Student: The target is ribosome-recycling factor from Clostridium botulinum.

Target sequence: MIKDIIKNAEEKMQKTVTVLKSELGTMKAGRANPSMLDKIQIDYYGSMCPLSQAANISSPEPRVLMITPWEKQLLKEIEKAILKSDLGLNPSNDGSIIRLVIPELTEETRKDLVKKVKKTGEESKVAIRSIRRDANDKIKALKKDGDLSEDQVKKGEDDVQKKTDAIIKDIDKIIVDKEKEILAI

Starting minibinder sequence: SEEEERARRRRYGEVAMRSARGRVEGAQREFGATEEELIQEAVQLYRTFSAEQRRALFEHLGERLGAEEVARIEREDDEEEIARLIFRVLRQ

Computed backbone of the complex, before any changes:
């Protein structure tokens, strides 16, 4: 019972970290990374699937993404999907491949991006604290039902706090690493 | 309906196999990849599949290779063996 509450909280915390990484991955950092296209989905013979299942995605140059579809008839569908996305990139289609050029960051844009990264990290920590609060409330509810002793409640809350601290530390590292990436470009 | 669900699942299986063929042929063409390297490319692709795509894949493989053998390999969830099944179908 208490182990299930902690497991559920940990899963929610880990999902929050996964969402954070995904959001940071879509931020343009002045260097091409195939992961920028992770959220792009295309209609592949009537089924929506990730772009990576329908094309090879590579970075032949630091600021260039190259998309080579397995089948050339997918070129227009891929181009359309990229244009509809929030990437703000204009694909170049030569009839065989699609090229995306990542604009170089200005110092002003770099500073703005660092601010956005920090803000996104703080929002994730707020979500983590909410998950902790919900887990603690559920543990305390078990005490009122007579299922747990006071010592068991305290142990459970300590365990939740340990998971919280570890995840916040992970979030801090993710943010610092992303900031270093942006500042090194 | 059950007929519409089966048709949709068959299409998912076809998409999975088209993706695998593209990945394997691309690796052969670009780098002259060995068979073991091609198996690893198929493993990497399989890891991207959703549960729905995996179910459709195994149904497709079972139809082509025999349901009993494929079901055994599916239960074992050995990614390299799964990739070898994909490769066997691609060779047909």

All structures and outcomes here are computed predictions about the interface, not measurements.

Is it correct to say that the binder mutant R18Y with G22V outperforms the starting design?

Tutor: No, predicted performance is equally poor. Both edits add hydrophobic surface to helix 1, but neither design settles convincingly on the target. The start remains our template, the best design so far.

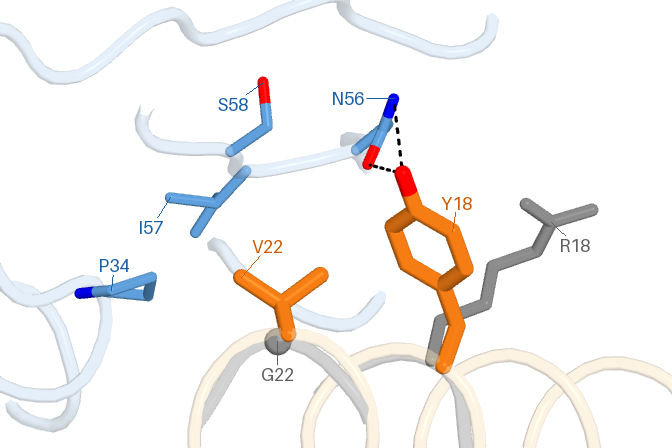
R18Y and G22V near target P34, N56, I57 and S58, with the old binder overlaid on the new pose, old side chains gray, new ones orange and target residues blue. Throughout, dashed lines are the polar contacts of just the one model drawn; the description keeps to bonds found in a majority of the models.

Student: Does the G22A and R91A mutant hold the target more tightly?

Tutor: Seemingly not; its predicted grip stays just as poor. Adding a methyl group in helix 1 and removing a positive charge in helix 5 leaves the binder's placement uncertain.

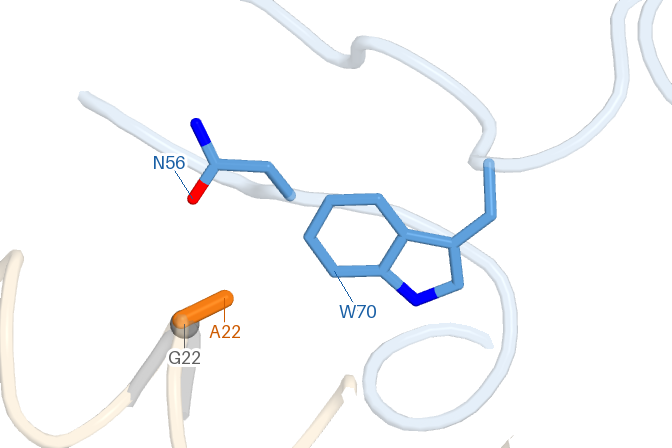
G22A near target N56 and W70, with the old binder overlaid on the new pose.

Student: Does R18L with G22V weaken or strengthen binding?

Tutor: Neither, in the prediction. Alongside V22, an aliphatic residue at binder position 18 does no more than the aromatic one, and there are no reliable contacts to interpret.

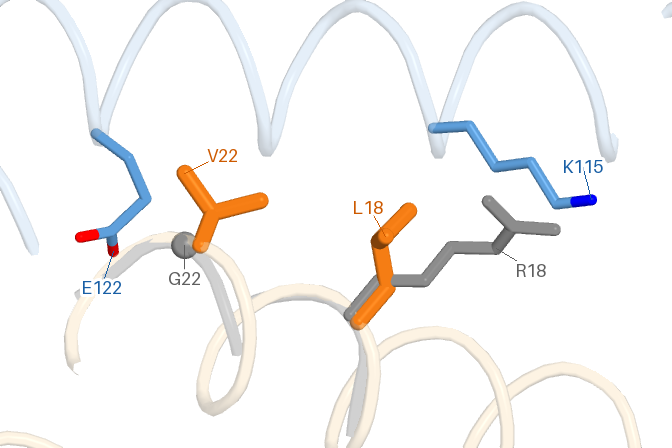
R18L and G22V near target K115 and E122, with the old binder overlaid on the new pose.

Student: Is R18Q tolerated without loss of affinity?

Tutor: Yes, predicted affinity is unchanged, though there is little to lose. Replacing arginine with a neutral amide still yields no clear binding mode, so we keep the starting template.

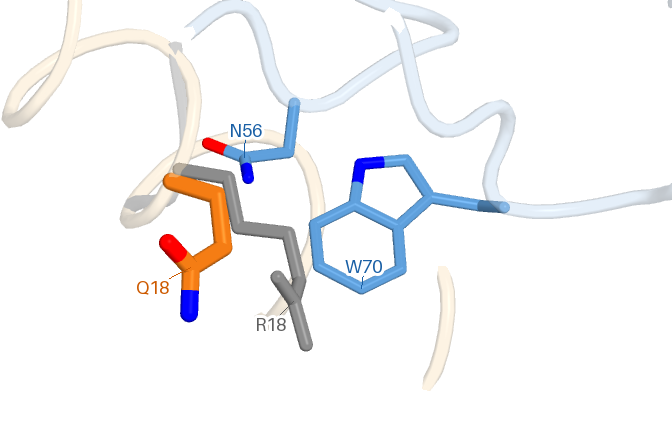
R18Q near target N56 and W70, with the old binder overlaid on the new pose.

Student: Does G22A with G26F outperform the template?

Tutor: It does, in the prediction, and becomes the new template. Helix 1 now has a definite seat: A22 rests against target W70 and E71, and F26 against target N56, T68 and W70. The phenyl ring plausibly suits the broad tryptophan surface, and replacing glycines may steady the helix. G22A brings no gain alongside R91A, which points toward F26, but neither edit is tested alone.

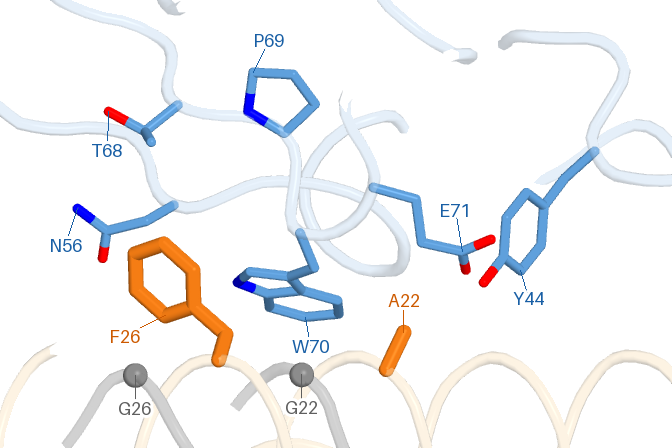
G26F and G22A with target Y44, N56, T68, P69, W70 and E71.

Student: Does the A22M and T48Y mutant hold on more tightly?

Tutor: Seemingly not; its modelled grip loosens and its placement becomes uncertain. In the template, A22 lies against target W70 and E71, while T48 in helix 2 hydrogen-bonds to target Q53. Larger side chains might crowd either spot, so either edit could be responsible.

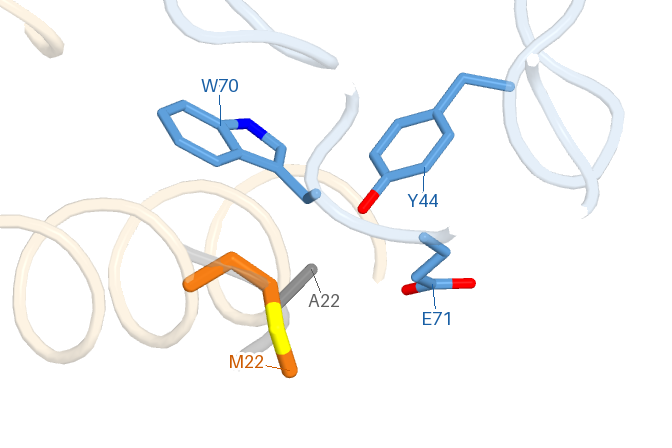
A22M with target Y44, W70 and E71.

Student: Does S19L weaken or strengthen binding?

Tutor: It greatly strengthens predicted binding and joins the template. S19, in helix 1, touches target Y44 and hydrogen-bonds to the backbone of target Q53. Leucine gives up that bond but nestles against target Y44, Q53 and A54. Filling this patch with a nonpolar side chain apparently outweighs losing both the bond and F26's contact with target N56.

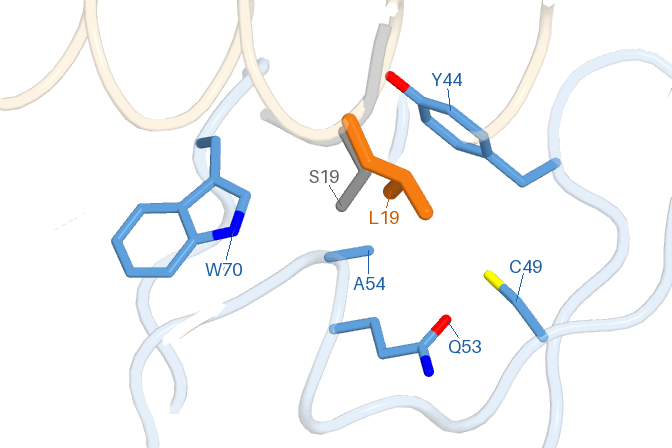
S19L with target Y44, C49, Q53, A54 and W70.

Student: Is L19H with F49T tolerated without loss of affinity?

Tutor: No, predicted affinity falls sharply, and no dependable docking remains. Polar histidine may fit poorly where L19 meets target Y44, Q53 and A54. Meanwhile, F49T removes a ring in a binder loop that leans on target Q53. Their effects cannot be separated.

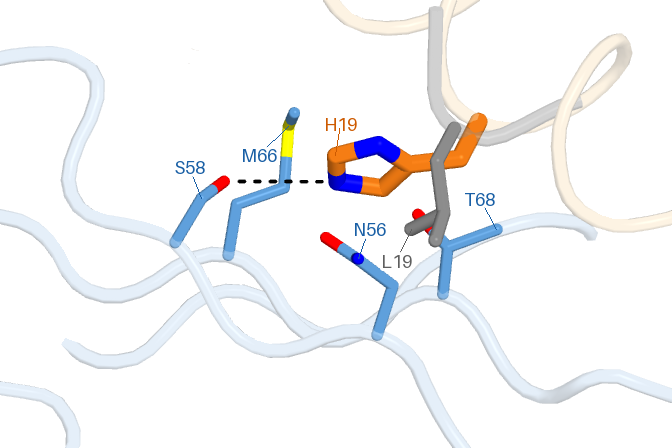
L19H near target N56, S58, M66 and T68, with the old binder overlaid on the new pose.

Student: Is it correct that F26I with T48S outperforms the template?

Tutor: No, it is predicted to underperform badly, with no settled position on the target. Isoleucine lacks the flat face that F26 presents to target T68 and W70. Serine keeps a hydroxyl, but may support T48's hydrogen bonding to target Q53 less well. Either loss could matter.

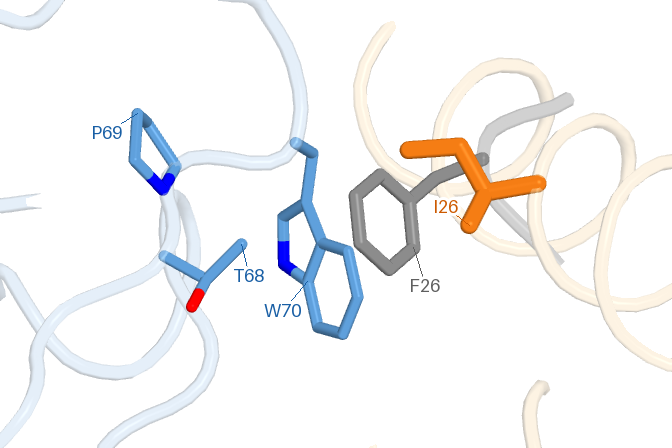
F26I with target T68, P69 and W70.

Student: Does the V15R mutant grip more tightly?

Tutor: Seemingly not; its computed grip loosens greatly. V15, in helix 1, sits against target Y44 and S47, whereas the mutant cannot be placed reliably. A long, charged side chain probably fits badly beside that tyrosine.

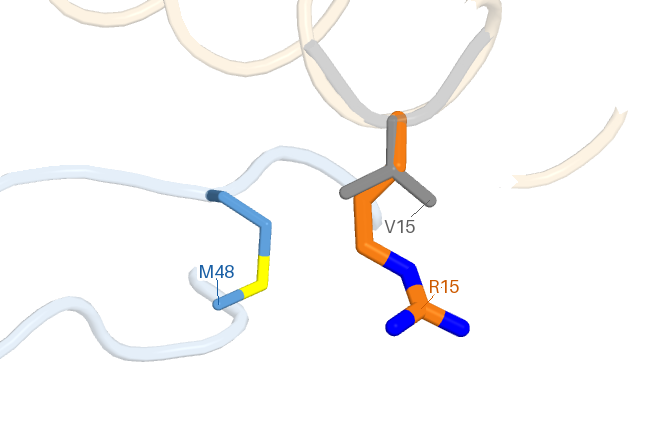
V15R near target M48, with the old binder overlaid on the new pose.

Student: Does R18H with F49L weaken or strengthen binding?

Tutor: Neither; predicted binding is about steady, and the template stays. H18 keeps arginine's contacts with target Y44 and Y45 and adds a backbone hydrogen bond to Y44. However, L49 only grazes target Q53, binder L45 loses that residue, and binder V15 loses target Y44 and S47. The gain and losses may cancel.

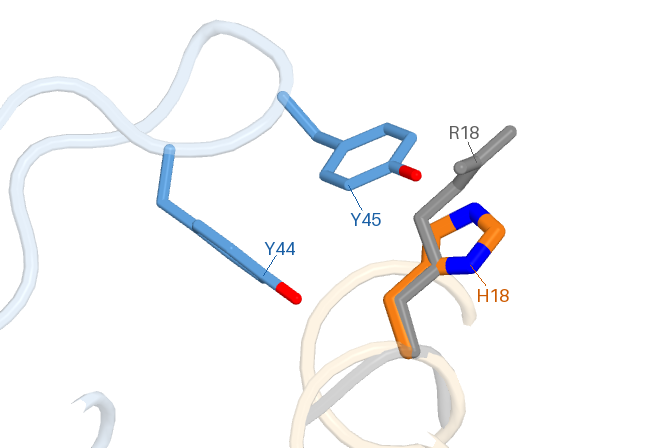
R18H with target Y44 and Y45.

Student: Are the binder edits R11L and Q53H tolerated together?

Tutor: No, much predicted affinity is lost, and the docking becomes doubtful. R11, in helix 1, only brushes target G46 and S47, while the binder's Q53, in helix 3, hydrogen-bonds to the target's Q53. Histidine may miss that bond's geometry, though losing the arginine could also contribute.

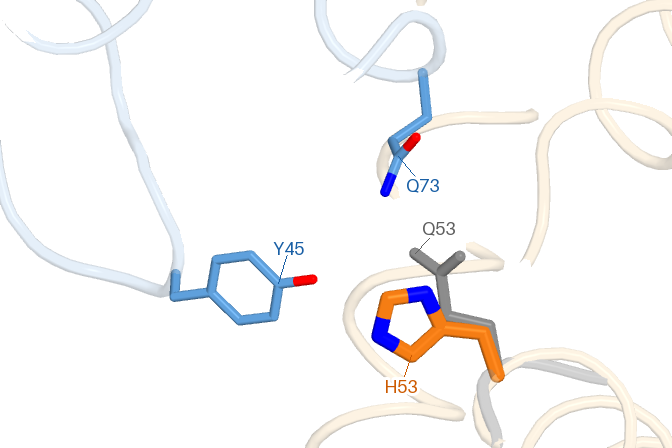
Binder Q53H near target Y45 and Q73, with the old binder overlaid on the new pose.

Student: Does F26W with L45S outperform the template?

Tutor: No, predicted performance is on par, so neither edit is kept. W26 retains contact with target T68 and W70 and also reaches N56, suggesting room for a larger ring. In helix 2, serine loses L45's contact with target Q53. Binder F49 loses it too, while T48 gains packing there.

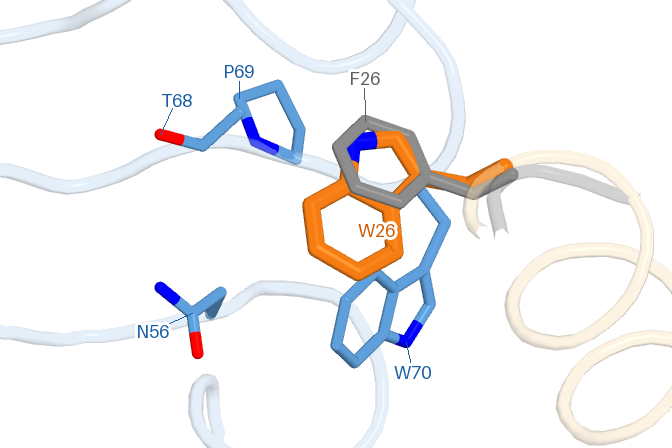
F26W with target N56, T68, P69 and W70.

Student: Does the binder hold on more tightly with V15T and Q53W?

Tutor: Seemingly not; its predicted grip loosens. T15 keeps valine's contacts with target Y44 and S47 and adds a hydrogen bond to S47. W53 trades the hydrogen bond to target Q53 for contact with target S47, and binder R18 slips off target Y44. The new contacts apparently fail to repay those losses, though neither edit is isolated.

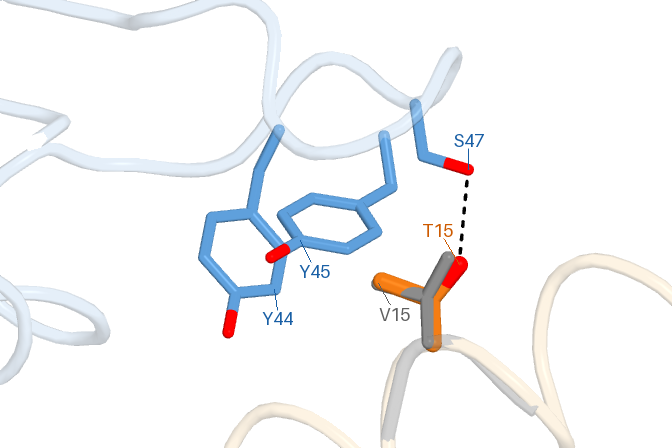
V15T with target Y44, Y45 and S47.

Student: Does Y12I with V15I weaken or strengthen binding?

Tutor: It slightly strengthens predicted binding, and both helix 1 edits enter the template. Y12 only skims target S47, and I12 makes no consistent contact. I15 keeps target Y44 and S47 and extends to Y45. That extra nonpolar reach may explain the gain, although Y12I could contribute.

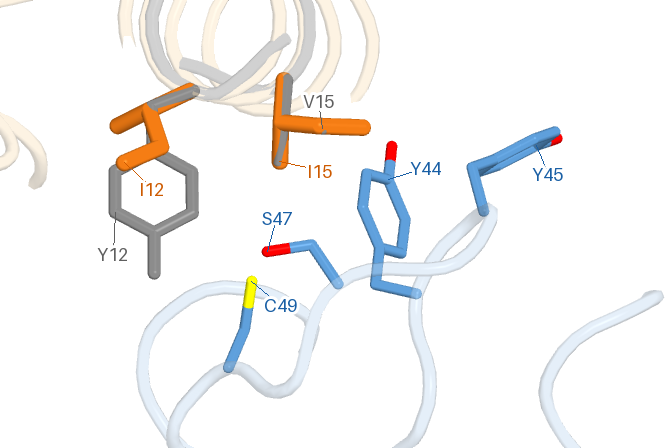
V15I and Y12I with target Y44, Y45, S47 and C49.

Student: Which design is best overall?

Tutor: This template, carrying Y12I, V15I, S19L, G22A and G26F. It has a confidently modelled interface and is predicted to bind far better than the start.

Final sequence: SEEEERARRRRIGEIAMRLARARVEFAQREFGATEEELIQEAVQLYRTFSAEQRRALFEHLGERLGAEEVARIEREDDEEEIARLIFRVLRQ

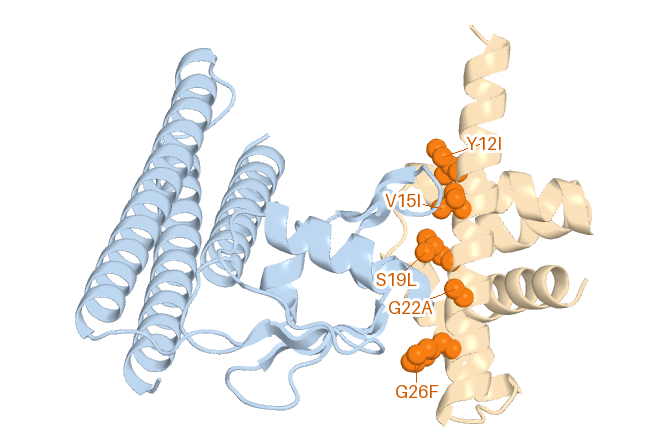
The final complex, with the target pale blue, the binder pale orange and side chains that differ from the start as orange spheres.

Student: What does this target want from a binder?

Tutor: The predictions favor a largely nonpolar face on helix 1 against target Y44, Y45 and W70. On the binder, that means an aliphatic residue at 15, leucine at 19, probably a small residue at 22 and an aromatic ring at 26. Binder arginines border this face: R18 meets target Y44 and Y45, R23 lies against target W70, and R29 hydrogen-bonds to that tryptophan's backbone.

They also favor surrounding target Q53, with hydrogen bonds from binder T48 and Q53 and packing from L45 and F49, although that packing seems more negotiable. They argue against arginine at binder position 15. Less certainly, because the edits come in pairs, they disfavor histidine at 19, bulk at 22 or 48, losing the ring at 26 and replacing the binder's Q53.